Nanobody variants against nitrogen regulatory protein P-II

Target, nitrogen regulatory protein P-II: MRKIEAIIKPFKLDEVKEALHELGLQGITVIEAKGFGRQKGHTELYRGAEYIVDFLPKMKIEVVCPASLVERAVEAISAAARTGRIGDGKIFILPVEDVVRIRTGERGEDAI

Starting nanobody, numbered sequentially along the chain: QVQLVESGGALVQPGGSLRLSCAASGFTSKIHLMRWYRQAPGKEREWVAGMFVRFDFTSYEDSVKGRFTISRDDARNTVYLQMNSLKPEDTAVYYCNVLSGTSYWGQGTQVTVSS

Folding the sequences together gives this model.
Amino acid sequence: MRKIEAIIKPFKLDEVKEALHELGLQGITVIEAKGFGRQKGHTELYRGAEYIVDFLPKMKIEVVCPASLVERAVEAISAAARTGRIGDGKIFILPVEDVVRIRTGERGEDAI
Amino acid sequence: QVQLVESGGALVQPGGSLRLSCAASGFTSKIHLMRWYRQAPGKEREWVAGMFVRFDFTSYEDSVKGRFTISRDDARNTVYLQMNSLKPEDTAVYYCNVLSGTSYWGQGTQVTVSS
């Protein structure tokens, strides 16, 4: 099992969700975030004063899937989220030791 | 200039078949995902079927599984929707959608299933 954590531009959220649902991935969690990276804060001049622009809004999408679907999930997220500009984000792929469905107590792949 | 042109919409009887086509032209970026959506009168547009181009994966909304088949002609950049065992509830405007850097929509083609 793998957990996929995707940091994406907020306006791409609906397209990414749709692509993952079309791939058959249903258990999607979304988190509002702020990010700082290659779009680092920069000095802006306004009426002669300098301002620092730091963090930009991002969305984090979390989904757990069988290892066999990871390549497909990464392709789906990448295609849906891509603009070709700085700040498109990153996809992290993490191992998952176990999963427990709170309602039923199901474990492992049966619980995802 | 990107263009998506749907065709093949018609009036058919329940139990009939119809094949929709969507001709895609003018794309300069890689096409990743080709889809069909539909919108019945007074309802929101809903996804019907999709195809992930690179790994040749197809998926369907539950109510159309086993009746509808999405396919593609690589040489012509055309996506098809073969619709069999049509029901009155399949009546809608059918839209082609292509994901290539951004999402593109066609103008739609009307499908009416009525006795």

All structures and binding effects described here were predicted computationally, and none was measured.

The first variant carried F52W in the nanobody's CDR2, where Phe52 lay against target Ala19, Glu22, Leu23 and Ala76. It ranked lower than the starting design, which remained the template. No reliable binding mode emerged, possibly because the larger indole did not fit where two target helices meet.

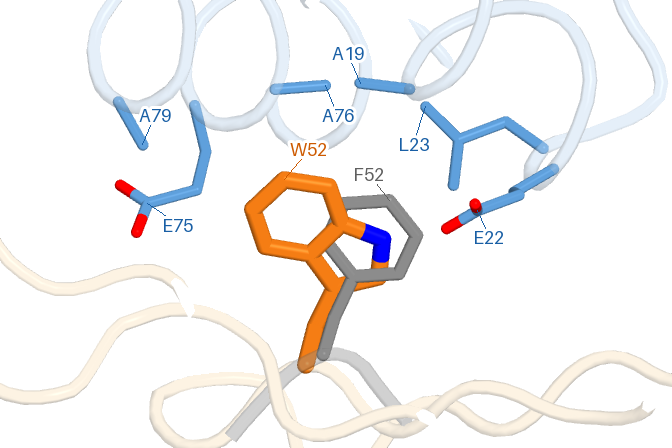
F52W near target Ala19, Glu22, Leu23 and Ala76, with the old side chain gray, the new one orange and target residues blue. These views use one predicted model apiece and draw its polar contacts as dashes; the discussion ignores those that don't recur across predictions.

S29E changed a CDR1 serine that had no steady contact with the target. The mutation was computed to be favorable and entered the template. Glu29 formed a salt bridge with Arg82 in a target loop, probably because it supplied both the reach and the negative charge that serine lacked.

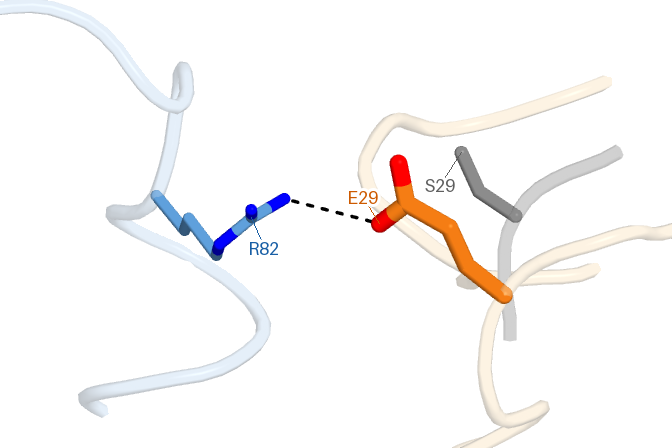
S29E beside target Arg82.

H32F, L99I and S103T came next. His32 had hydrogen-bonded to target Glu75 and touched Ala79, while in CDR3 Leu99 had rested on target Ala79 and Ala80 and Ser103 had grazed Glu15. The variant ranked far lower and could not be placed with confidence. Phenylalanine cannot make the histidine's hydrogen bond, but the three effects could not be separated.

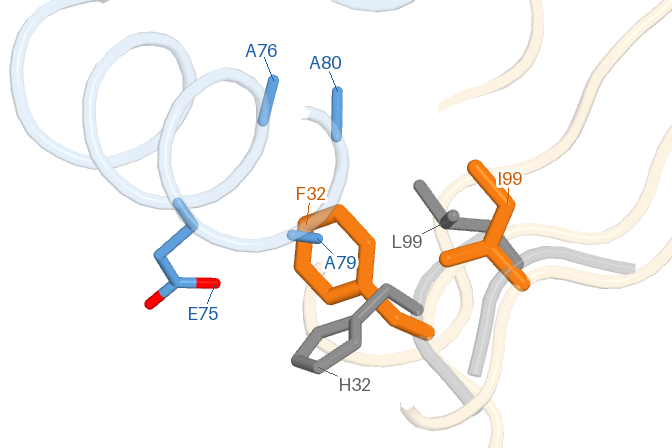
H32F and L99I near target Glu75, Ala76, Ala79 and Ala80.

Another variant combined F55Y, S59P and L99R. Phe55 had covered target Glu71, Arg72 and Glu75, Ser59 had hydrogen-bonded to the backbone of target Glu22, and Leu99 had met the two alanines. The set was computed to be strongly unfavorable, with no dependable pose. Losing the serine hydroxyl and putting a charge against the alanines were both plausible causes.

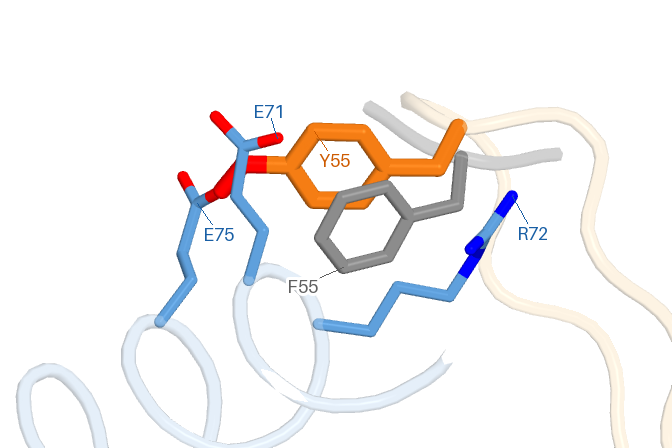
F55Y beside target Glu71, Arg72 and Glu75.

H32R alone replaced the histidine that contacted target Glu75 and Ala79. It ranked far below the template, and its position on the target was uncertain. Arginine could in principle pair with Glu75, and the contacts did not explain the drop in this background.

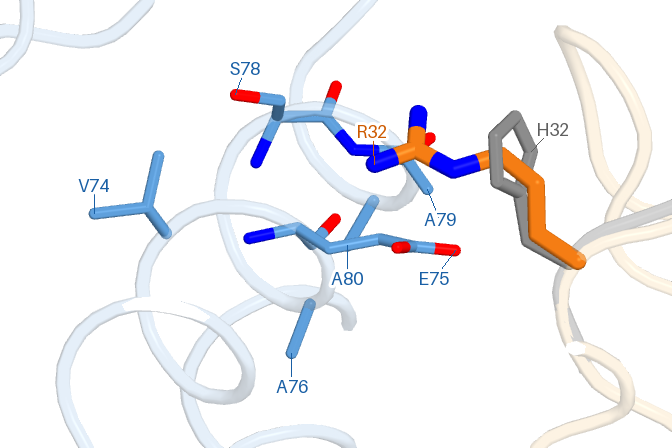
H32R laid onto the earlier design's pose, near target Glu75, Ser78 and Ala79.

R35Y altered a CDR1 arginine that lay along target Glu22 and formed a salt bridge with it. The mutation was computed to be highly unfavorable, leaving no credible complex. A neutral ring probably could not substitute for a positive charge facing a helix that carries Glu15, Glu18 and Glu22.

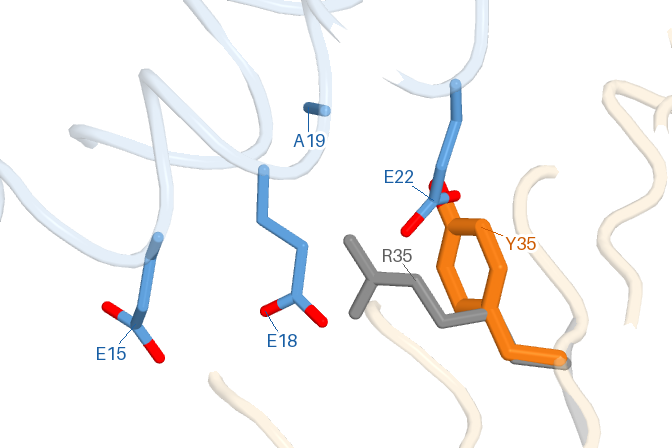
R35Y laid onto the earlier design's pose, near target Glu15, Glu18, Ala19 and Glu22.

R54M, S59T and L99F were made together. Arg54 had formed salt bridges with target Glu71 and Glu75, Ser59 had bonded to the Glu22 backbone, and Leu99 had touched Ala79 and Ala80. This variant ranked much lower and found no clear pose. Charge removal at 54, branching at 59 or added bulk at 99 could each have contributed.

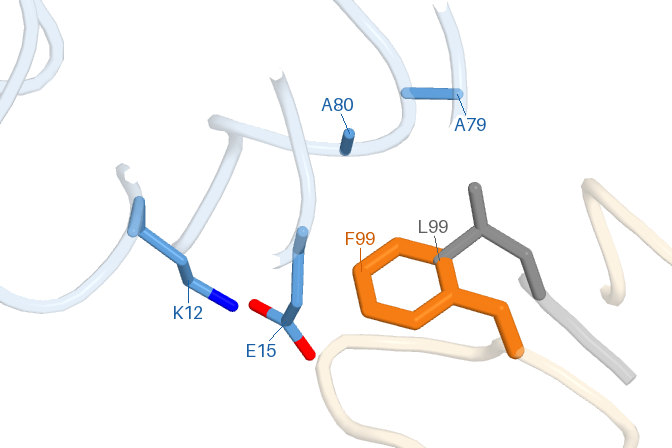
L99F among target Lys12, Glu15, Ala79 and Ala80.

L99V shortened the side chain resting on target Ala79 and Ala80. The computed effect was strongly unfavorable, and the docking became unreliable. Alanines offer little surface, so the contact may have depended on leucine's particular reach and shape.

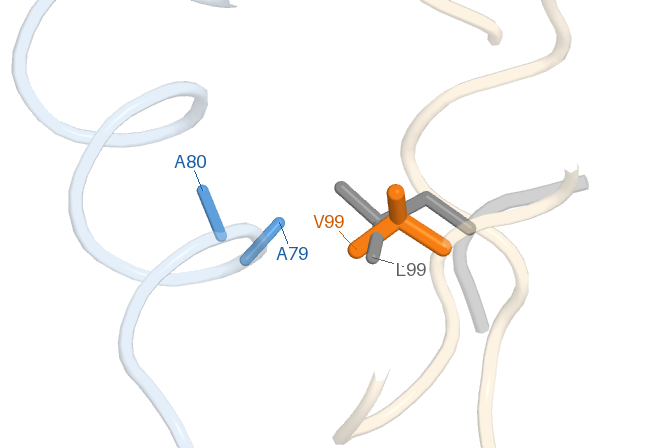
L99V beside target Ala79 and Ala80.

E29Y exchanged the glutamate paired with target Arg82 for an aromatic residue. The variant ranked far lower, without a well-defined pose. Together with the serine comparison, this suggested that negative charge mattered here more than length alone.

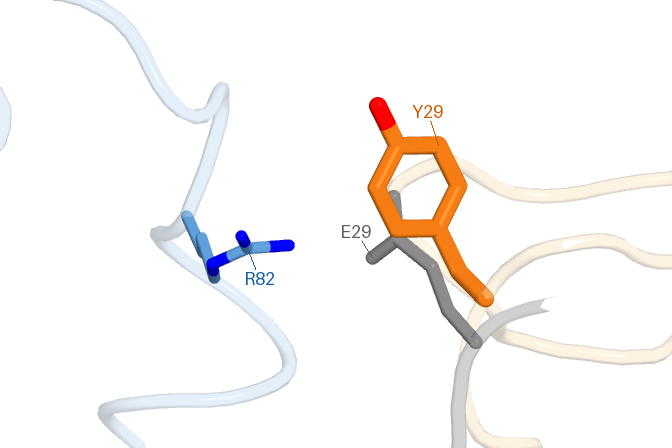
E29Y beside target Arg82.

S59Y enlarged the CDR2 serine that hydrogen-bonded to the backbone of target Glu22. It was computed to be very unfavorable, and no trustworthy complex resulted. Tyrosine holds its hydroxyl much farther out, and its ring probably crowded this close approach to the helix.

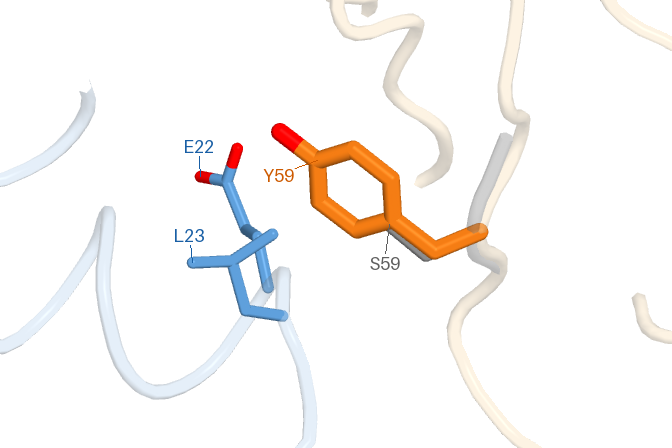
S59Y laid onto the earlier design's pose, near target Glu22 and Leu23.

K30R, R35Q and F52T followed. Lys30 had only brushed target Glu75, whereas Arg35 had paired with Glu22 and Phe52 had contacted Glu22, Leu23 and Ala76. The combination ranked well below the template and lacked a convincing pose. It removed both a charge and an aromatic ring, either of which might have accounted for the large drop.

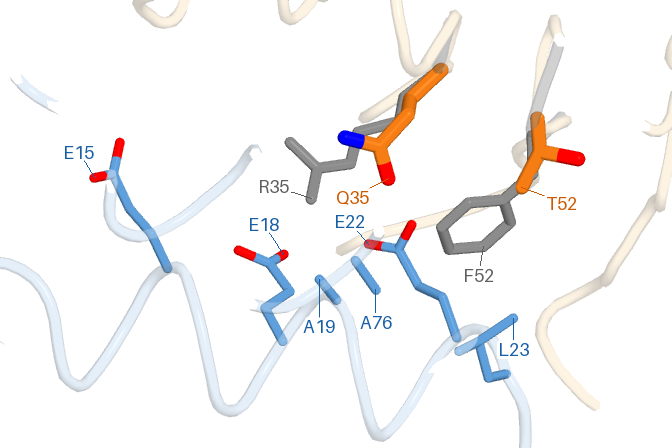
F52T and R35Q laid onto the earlier design's pose, near target Glu15, Glu22, Leu23 and Ala76.

The next variant carried L33S, F52L and F57L. Leu33 had made slight contact with target Glu22, Phe52 had sat against Glu22, Leu23 and Ala76, and Phe57 had leaned on Leu23. These mutations were computed to be strongly unfavorable, with the placement unresolved. All three side chains shrank, perhaps leaving the surface around target Leu23 poorly covered.

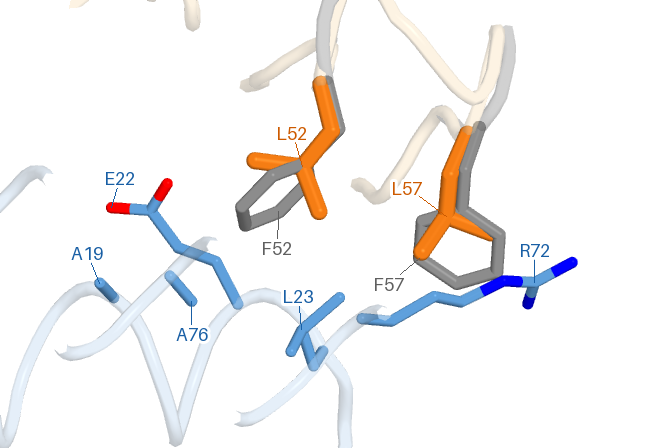
F52L and F57L laid onto the earlier design's pose, near target Glu22, Leu23 and Ala76.

F57H changed only the CDR2 ring that leaned on target Leu23. It ranked higher and became the template, together with S29E. His57 kept the Leu23 contact and added a hydrogen bond to the backbone of target Glu22, while nanobody His32 gained packing against target Glu75. Imidazole probably suited this spot by offering both a flat face and polar nitrogens.

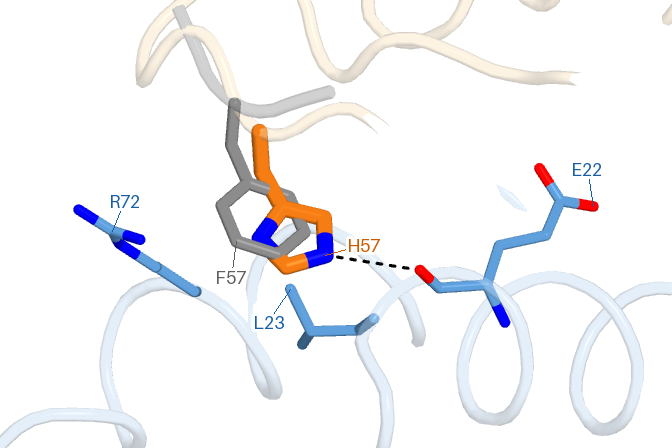
F57H beside target Glu22, Leu23 and Arg72.

R35N, F52H and L99R replaced the salt-bridge partner of target Glu22, the ring against Glu22, Leu23 and Ala76, and the leucine on Ala79 and Ala80. The variant ranked far lower, with no reliable orientation. Losing a charge pair while making two nonpolar contacts polar was a likely reason, though no mutation was isolated.

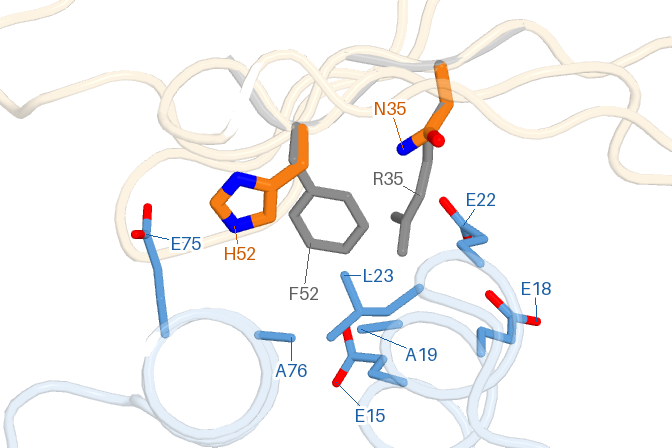
R35N and F52H laid onto the earlier design's pose, near target Glu15, Glu22, Leu23 and Ala76.

R35W, F55Y and L99I were then combined. Arg35 had paired with target Glu22, Phe55 had touched Leu23, Arg72 and Glu75, and Leu99 had covered Ala79 and Ala80. The computed outcome was strongly unfavorable, and the complex was poorly defined. Loss of the positive charge at 35 fitted the R35Y result, but the other mutations may also have hurt.

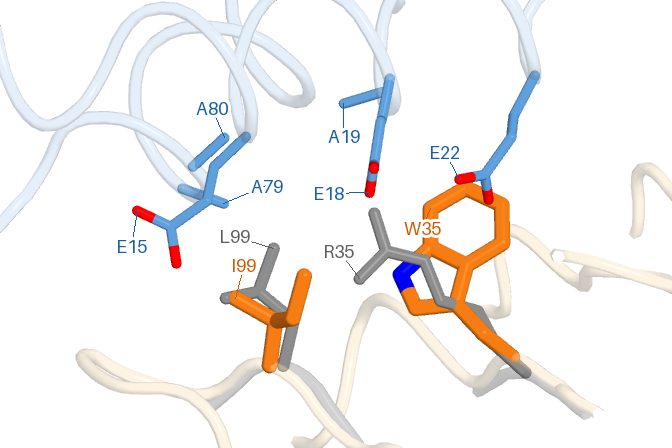
R35W and L99I laid onto the earlier design's pose, near target Glu18, Glu22, Ala79 and Ala80.

L33R, F55L and S59N affected a leucine at the edge of target Glu22, the ring over Leu23, Arg72 and Glu75, and the serine bonded to the Glu22 backbone. This set ranked much lower and gave no secure pose. The earlier contacts did not single out a cause.

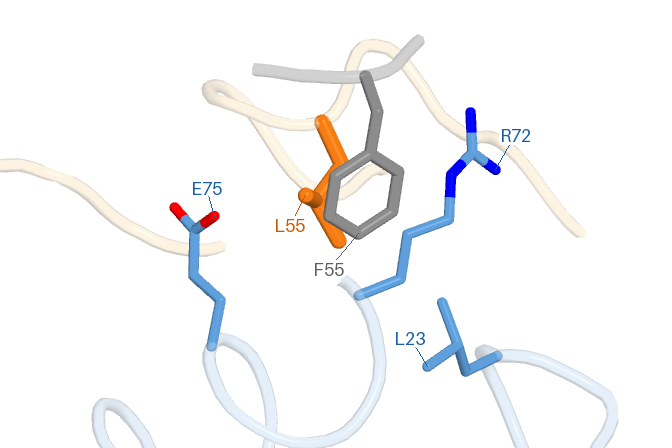
F55L beside target Leu23, Arg72 and Glu75.

R54K kept the positive charge of the arginine that bridged target Glu71 and Glu75. It was computed to be unfavorable, so the template stayed unchanged. Lys54 still lay against Glu75 but made neither salt bridge. Nanobody Phe52 gained contact with target Ala19, and His32 lost its packing against target Glu75. The shorter lysine apparently could not reproduce the pairing of arginine's broad guanidinium group.

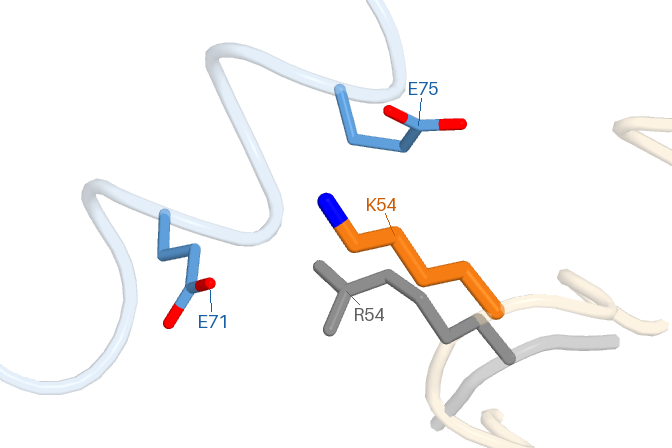
R54K beside target Glu71 and Glu75.

H32R, R54K and T102G were applied together. His32 had hydrogen-bonded to target Glu75 and touched Ala79, Arg54 had bridged Glu71 and Glu75, and Thr102 in CDR3 had made no steady contact. The variant ranked higher and became the template. Arg32 formed a salt bridge with target Glu75, hydrogen-bonded to Ser78 and lay against Ser78 and Ala79, although it came near the like charge of Arg82. Lys54 only rested on Glu75, and Gly102 grazed target Lys12 and Arg82.

Elsewhere, nanobody Arg35 gained a salt bridge with target Glu15, Phe52 reached Ala19, and Leu99 traded Ala79 for Glu15. Phe55 lost target Leu23, and His57 lost its bond to the Glu22 backbone. H32R and R54K had each been unfavorable alone, so context mattered. Arg32 may have taken over Glu75 once Arg54 no longer competed for it, but Gly102 could also have helped, as could His57, which was absent when H32R was first tried.

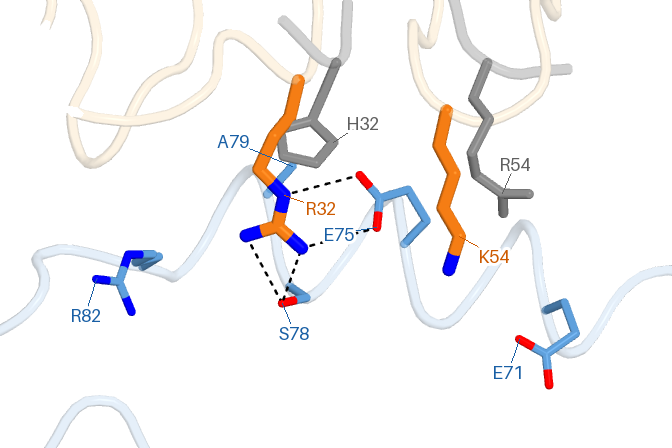
H32R and R54K near target Glu71, Glu75, Ser78, Ala79 and Arg82.

This variant, carrying S29E, H32R, R54K, F57H and T102G, was the best overall. It ranked far higher than the starting design and had a confidently predicted interface.

Final nanobody: QVQLVESGGALVQPGGSLRLSCAASGFTEKIRLMRWYRQAPGKEREWVAGMFVKFDHTSYEDSVKGRFTISRDDARNTVYLQMNSLKPEDTAVYYCNVLSGGSYWGQGTQVTVSS

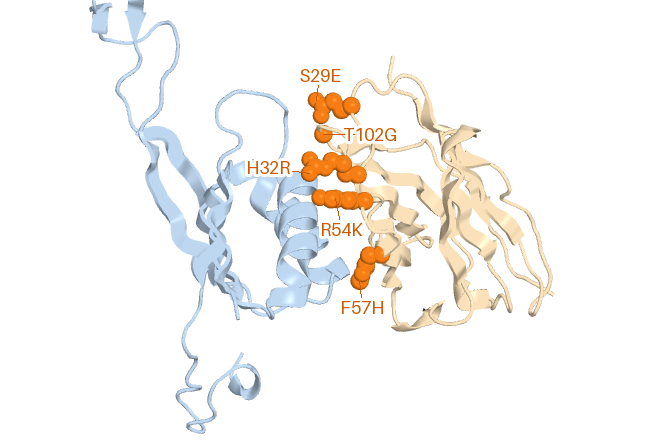
The final complex, with the target pale blue, the nanobody pale orange and side chains that differ from the start as orange spheres.

For this target, the predictions favored a binder that covers the small nonpolar patch between two helices and matches the charges around it. Nanobody Phe52 covered target Ala19, Leu23 and Ala76, Phe55 lay over Arg72 and Glu75, and Leu99 met Ala80 and Glu15. Position 57 favored a polar ring, with histidine finally touching target Leu23 and hydrogen-bonding to Arg72. Position 59 favored a small hydroxyl for the target Glu22 backbone. Framework Tyr37 and Trp47 contacted target Glu18 and Glu22, respectively, but were never varied.

The favored charges were glutamate at nanobody position 29 for target Arg82, arginine at 35 for Glu15 and Glu22, and one arginine for Glu75, either at 54 or, alongside Lys54 and Gly102, at 32. The predictions argued against tyrosine at 29, 35 or 59, tryptophan at 52, valine at 99, and either H32R or R54K alone. Every variant that altered position 35, 52, 55, 59 or 99 ranked lower, although many carried several mutations and position 55 was never changed by itself.